Minibinder design against a SpoVT-AbrB domain-containing protein

Target, a SpoVT-AbrB domain-containing protein from Eubacteriales: MNEIIGLPVLVSERHRIVINRSFRDLLNIPETGSVQVIINRNRLQVFPDVVELKGGVRKDISAGRFNLPMEWVRANGVEVGDYVFLIAAEDCILVCPSIKFSTFSQEGQL

Starting design, a 73-residue minibinder: QFYLEFKTWDEMKRFLMKQHRLLVEFMLKKKKGLSEKEKEKIRKEVREEFKEELKDYKKNFKEKEKKRKAANQ

The site combines a nonpolar patch on the target (Ile5, Pro8, Phe23, Leu26, Tyr83, Phe85, Phe101) with a polar stretch (Asn20, Arg21, Ser22, Asp25). The binder's first helix and N-terminal loop cover much of the patch, while its second helix runs from the polar stretch to target Tyr83. All structures here are modelled, and every binding outcome is a prediction drawn from those models, not a measurement. Each candidate carries one mutation and is compared with the template, the best design up to that point.

1. With p.Tyr3Asn, predicted binding improves relative to the template, here the starting design. In the binder's N-terminal loop, Tyr3 rests against target Lys100, whereas the smaller Asn only grazes target Ser98. Binder Phe2 also loses its backbone hydrogen bond to target Phe101, and binder Leu4 its packing on that ring. These losses do not explain a gain. The candidate becomes the template.

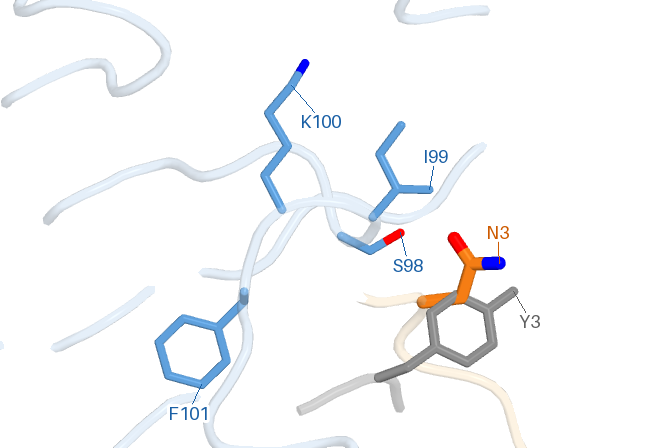
Close-up of p.Tyr3Asn near target Ser98, Lys100 and Phe101, with the old side chain gray, the new one orange and target residues blue. Only one of the repeated predictions is pictured each time, with dashes for its possible hydrogen bonds; the discussion ignores those that don't recur across predictions.

2. What p.Gln1Arg produces in the model is weaker binding. The binder's first residue goes from brushing target Phe101 to brushing target Asn42, and the pose shifts. The added positive charge finds no steady partner, though such faint contacts say little about the cause. Gln1 stays.

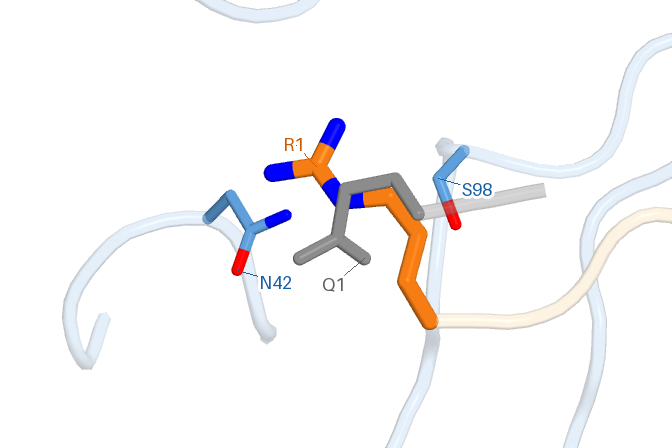
The p.Gln1Arg mutation with target Asn42 and Ser98, the old binder superposed on the new pose.

3. For the p.Glu11Arg candidate, binding to the target probably deteriorates. Neither side chain at this first-helix position holds a steady contact with the target. Binder Leu23 gains packing on target Ser22, but that leaves the cost of the charge reversal unexplained. The template keeps Glu11.

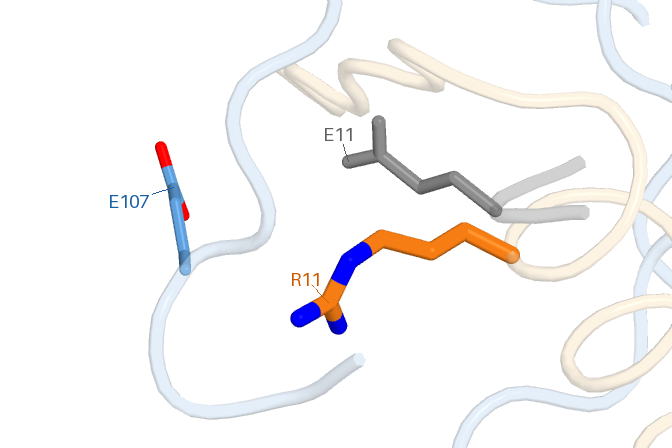
Binder p.Glu11Arg, shown with target Glu107.

4. Introducing p.Phe15Tyr greatly decreases predicted affinity. Phe15, in the first helix, packs against target Phe85. Tyr keeps that contact and adds a hydrogen bond to the backbone of target Gly6, while binder Gln19 gains packing on target Leu7. The hydroxyl may crowd a snug site, or cost more to strip of water than its new bond repays. Phe15 is retained.

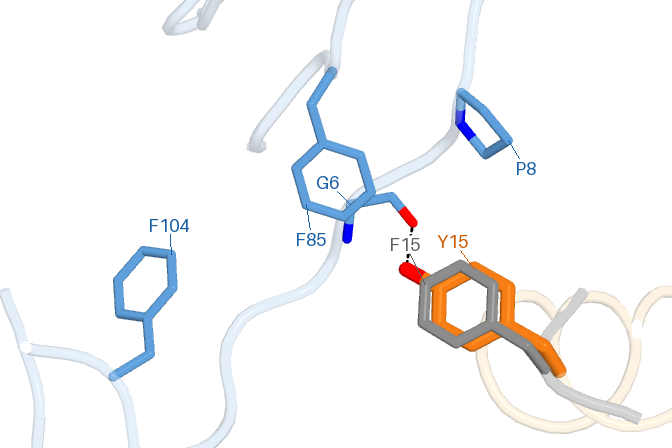
Binder p.Phe15Tyr among target Gly6, Pro8, Phe85 and Phe104.

5. With p.Lys29Arg, predicted binding is essentially unchanged. This first-helix position makes no lasting target contact with either residue, and the swap preserves both a long side chain and a positive charge. The mutation is not carried forward.

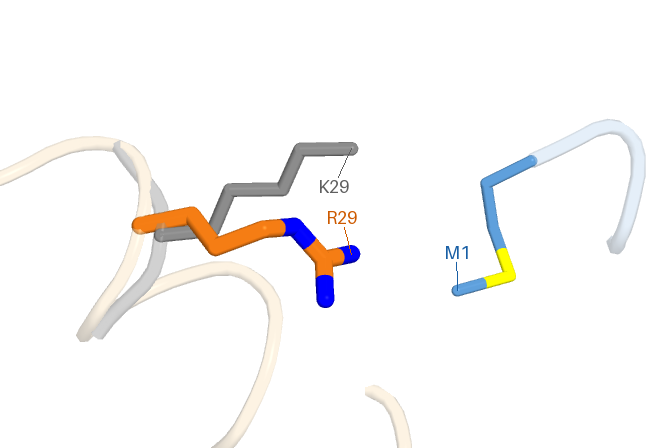
Binder p.Lys29Arg, shown with target Met1.

6. The p.Glu11Ala mutation produces weaker binding in the model. Like Glu, Ala has no steady target contact here. Since removing the charge is unfavorable, as reversing it is, Glu11 may matter indirectly, perhaps within the binder itself. It stays in the template.

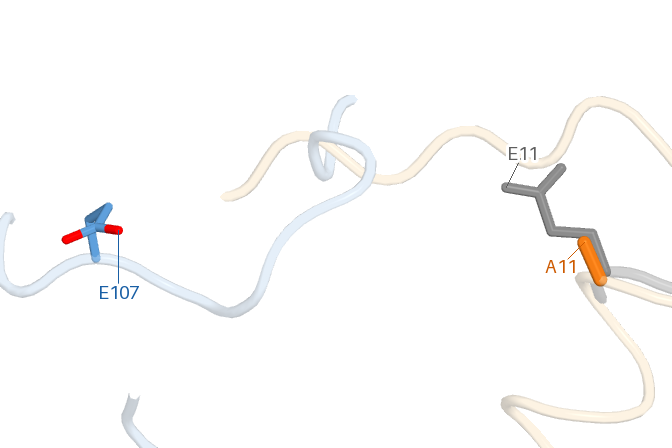
Binder p.Glu11Ala, shown with target Glu107.

7. For p.Glu45Lys, binding probably remains about the same. In the second helix, Glu45 hydrogen-bonds through its backbone to target Arg21 but lies near the like charge of target Asp25. Lys lacks that bond and lies near the like charge of Arg21 instead, so one repulsion seems to replace another. Nearby changes are also mixed: binder His20 and Leu23 gain contacts with target Ser22, while binder Lys30 and Glu49 lose backbone hydrogen bonds to target Leu26 and Arg21, respectively. The template stands.

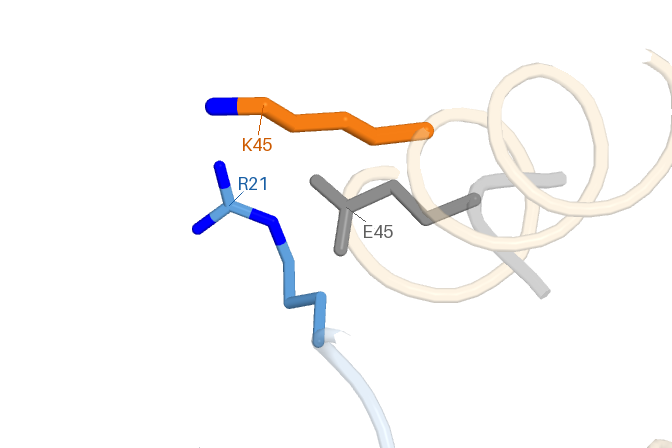
Binder p.Glu45Lys beside target Arg21.

8. Introducing p.Glu11Asp lowers predicted affinity. Asp keeps the negative charge on a shorter side chain and again makes no steady target contact. Charge alone therefore cannot account for the preference for Glu over Arg, Ala and Asp, and the interface offers no explanation. Glu11 is kept.

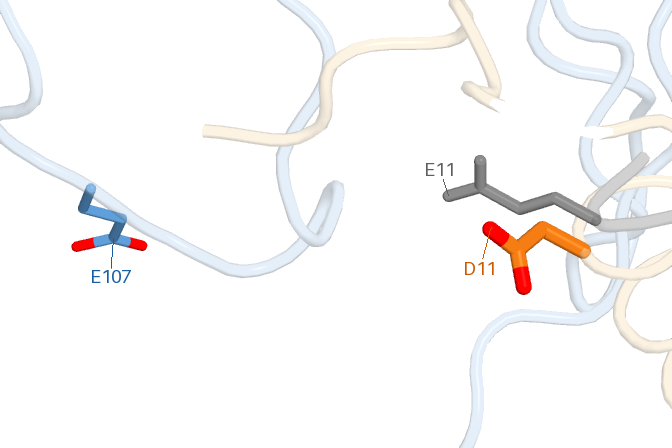
Binder p.Glu11Asp, shown with target Glu107.

9. With p.Asn60Trp, predicted binding weakens sharply. Asn60, in the second helix, lies lightly against target Leu10 and Tyr83. Trp packs on target Tyr83 and Phe101, and the pose shifts. Binder Leu4 and Phe6 gain packing on Phe101, but binder Glu53 loses its packing on target Asn20. Binder Lys64 gives up its backbone hydrogen bond to target Gly81 and its packing on Tyr83 for a salt bridge with target Asp82. The large indole plausibly displaces the helix, and the mutation is dropped.

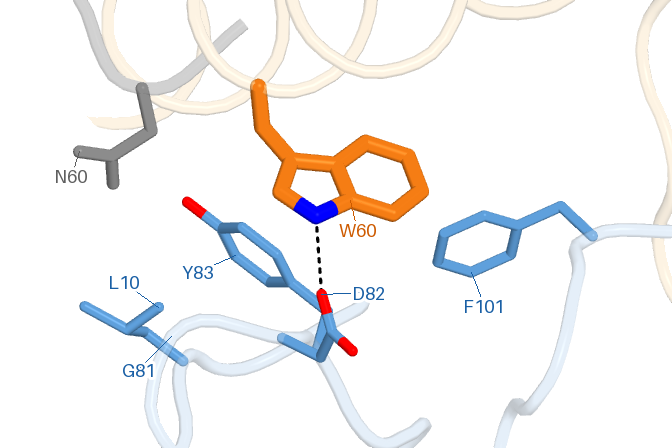
Binder p.Asn60Trp with target Leu10, Gly81, Asp82, Tyr83 and Phe101.

10. What p.Asn60Val produces is roughly unaltered binding in the model. Val turns the light contact with target Leu10 and Tyr83 into packing. In the binder's N-terminal loop, Phe2 gains target Ile87 and Cys96, and Phe6 gains target Phe101. Set beside Trp, this suggests that the position accepts a small side chain, polar or not, though the extra packing brings no clear benefit. Asn60 remains.

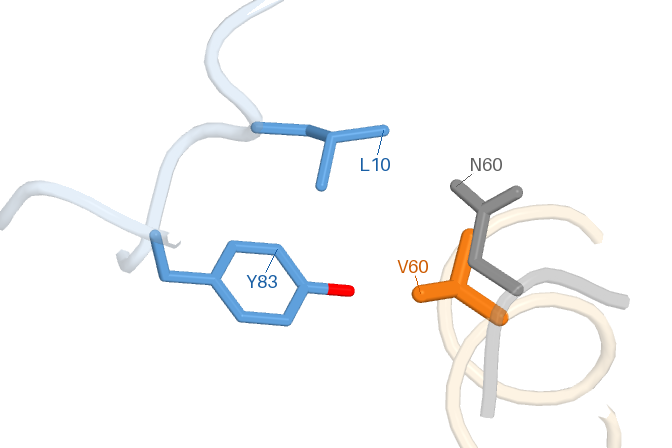
Binder p.Asn60Val beside target Leu10 and Tyr83.

11. For p.Glu53Val, binding is expected to deteriorate greatly. Glu53, in the second helix, both packs against and hydrogen-bonds to target Asn20. Val is too short to do more than graze it and has no polar group to offer. Binder Lys64 also loses target Gly81 and Tyr83, and binder Gln19 its bond to the backbone of target Ile4. Despite new packing by binder Phe2 and Met12, the result suggests that Glu53 is an anchor. It is retained.

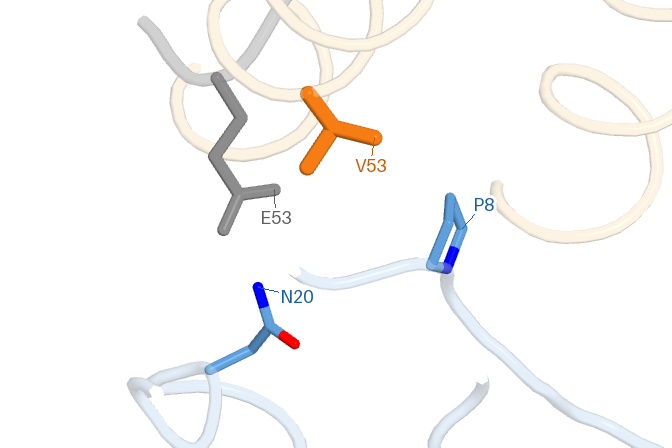
Binder p.Glu53Val with target Pro8 and Asn20.

12. Introducing p.Lys30Arg increases predicted affinity. At the end of the first helix, Lys30 hydrogen-bonds to the backbone of target Leu26. Arg packs on Leu26 and bonds to the backbone of target Glu90, a dual role that probably suits its longer reach and flat guanidinium group. The pose shifts: binder His20 and Leu23 engage target Ser22, and binder Met27 packs on target Asp25. Binder Glu49 loses its packing on target Asn20 and its bonds to the backbone of target Arg21 and Ser22. This candidate becomes the template.

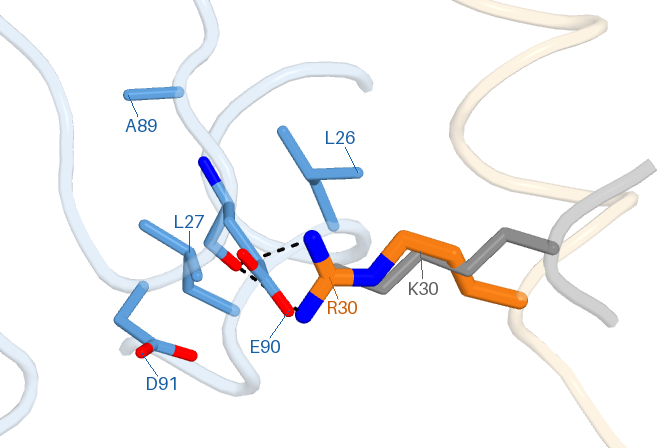
Binder p.Lys30Arg with target Leu26, Leu27, Ala89, Glu90 and Asp91.

13. With p.Lys7Pro, predicted binding is about level with the template. Neither residue in this binder loop holds a steady target contact, although binder Leu4 gains packing on target Pro8. The loop appears to tolerate proline's restricted backbone without benefiting from it. Lys7 stays.

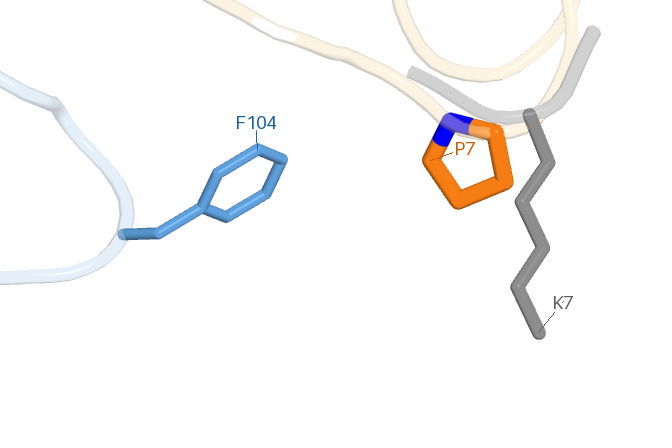
Binder p.Lys7Pro, shown with target Phe104.

14. The p.Phe15Trp mutation produces much weaker binding in the model. Phe15 now packs on both target Pro8 and Phe85, and Trp does the same. Elsewhere, binder Phe2 gains target Ile87 and binder Lys31 loses its packing on target Asp25. The contacts change too little to explain the drop, but Tyr and Trp both add bulk and a polar group, suggesting that this site suits a plain phenyl ring. Phe15 is kept.

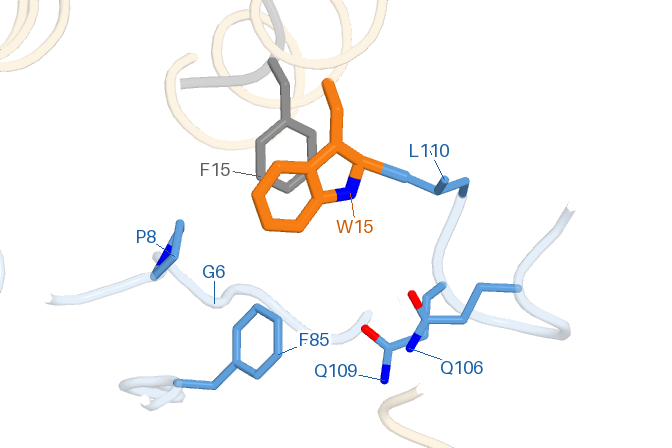
Binder p.Phe15Trp with target Gly6, Pro8, Phe85 and Gln106.

15. For p.Val46His, binding probably improves. Val46, in the second helix, packs only on target Arg21. His extends that packing to target Ser22 and Asp25 and hydrogen-bonds to both, although binder Lys31 loses its packing on Asp25. An imidazole can donate and accept hydrogen bonds while presenting a flat face, which likely fits this polar stretch better than Val does. The candidate becomes the template.

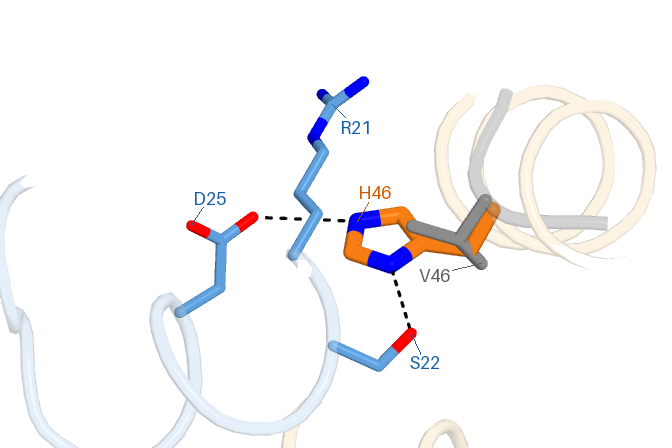
Binder p.Val46His beside target Arg21, Ser22 and Asp25.

16. Introducing p.Leu16Ala decreases predicted affinity. Both side chains reach target Pro8 from the first helix, but a methyl group presumably covers it less well. Binder Met12 and Phe15 gain packing on Pro8, while binder Leu22 loses target Ile5, and binder Lys31 and His46 each lose a contact with target Asp25. Leu16 remains.

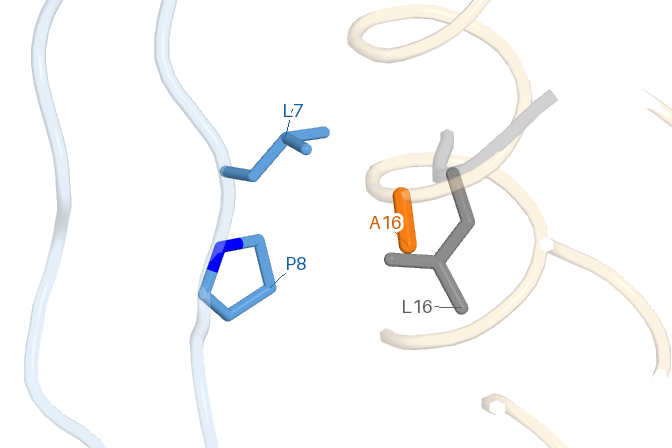
Binder p.Leu16Ala beside target Leu7 and Pro8.

17. With p.Phe26Lys, predicted binding hardly changes. From the first helix, Lys packs on the same target residues as Phe: Ile5, Leu26 and Ala88. Its hydrocarbon stem can apparently stand in for the ring. Binder Arg30 gains a hydrogen bond to the backbone of target Leu26, and binder Lys31 loses one to the backbone of target Asp25. The mutation is not adopted.

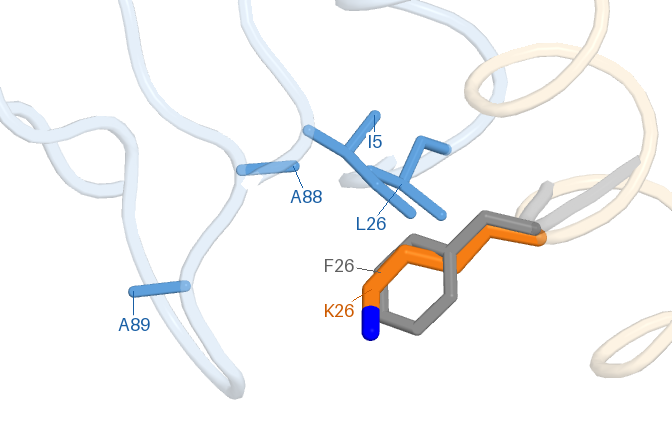
Binder p.Phe26Lys with target Ile5, Leu26, Ala88 and Ala89.

18. What p.Glu49His produces is largely unaltered binding in the model. Glu49, in the second helix, packs on target Arg21 and forms a salt bridge with it; His keeps only the packing. Binder Glu45 loses its own bridge to Arg21, and binder His46 its packing there. A new bond from binder Glu53 to the Arg21 backbone, with added packing by binder Phe15 and Gln19, may compensate. Glu49 stays.

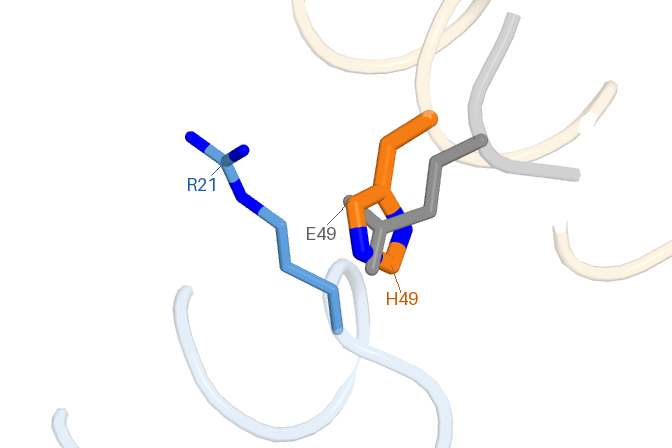
Binder p.Glu49His beside target Arg21.

19. For p.Asn3Tyr, binding probably stays much as it is. In the current template Asn3 has no steady target contact, and the restored Tyr only skims target Ser102, Phe104, Ser105 and Gln106, without its original packing on target Lys100. The earlier advantage of Asn thus seems to depend on the rest of the design. The template keeps Asn3.

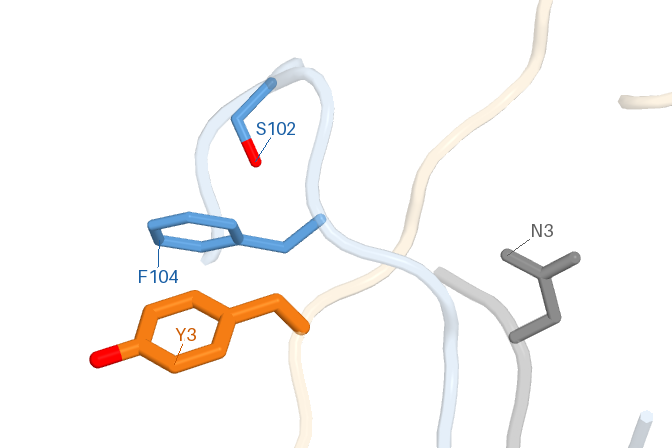
The p.Asn3Tyr mutation with target Ser102 and Phe104, the old binder superposed on the new pose.

The best design overall is candidate 15, which carries p.Tyr3Asn, p.Lys30Arg and p.Val46His. It is predicted to bind far better than the starting design, and its interface is modelled with confidence.

Final sequence: QFNLEFKTWDEMKRFLMKQHRLLVEFMLKRKKGLSEKEKEKIRKEHREEFKEELKDYKKNFKEKEKKRKAANQ

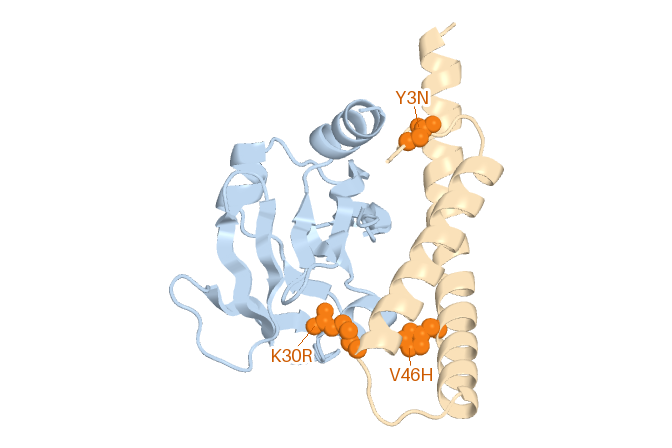
The final complex, with the target pale blue, the binder pale orange and the side chains that differ from the start as orange spheres.

Over the target's nonpolar patch, the predictions favor closely sized hydrophobic side chains: binder Phe15 against target Phe85, and binder Leu16 against target Pro8. Binder position 26 is more forgiving, accepting either Phe or Lys. Binder Leu23 on target Ile5 and Phe23, Gln19 on the target backbone at Ile4 and Gly6, and Tyr57 on target Pro8 and Tyr83 also contribute contacts, but are untested by mutation.

Around that patch, the predictions favor side chains that both pack and hydrogen-bond: binder Arg30 for target Leu26 and the Glu90 backbone, binder His46 for target Ser22 and Asp25, and binder Glu53 for target Asn20. Salt bridges to target Arg21 appear dispensable when other contacts replace them.

The changes to avoid, according to the models, are larger rings at binder position 15, Trp at 60, Ala at 16 and Val at 53. Binder Gln1 and Glu11 are also best kept, for reasons their contacts do not reveal. Added contacts alone are a poor guide against this target, since several candidates gain them with no predicted benefit.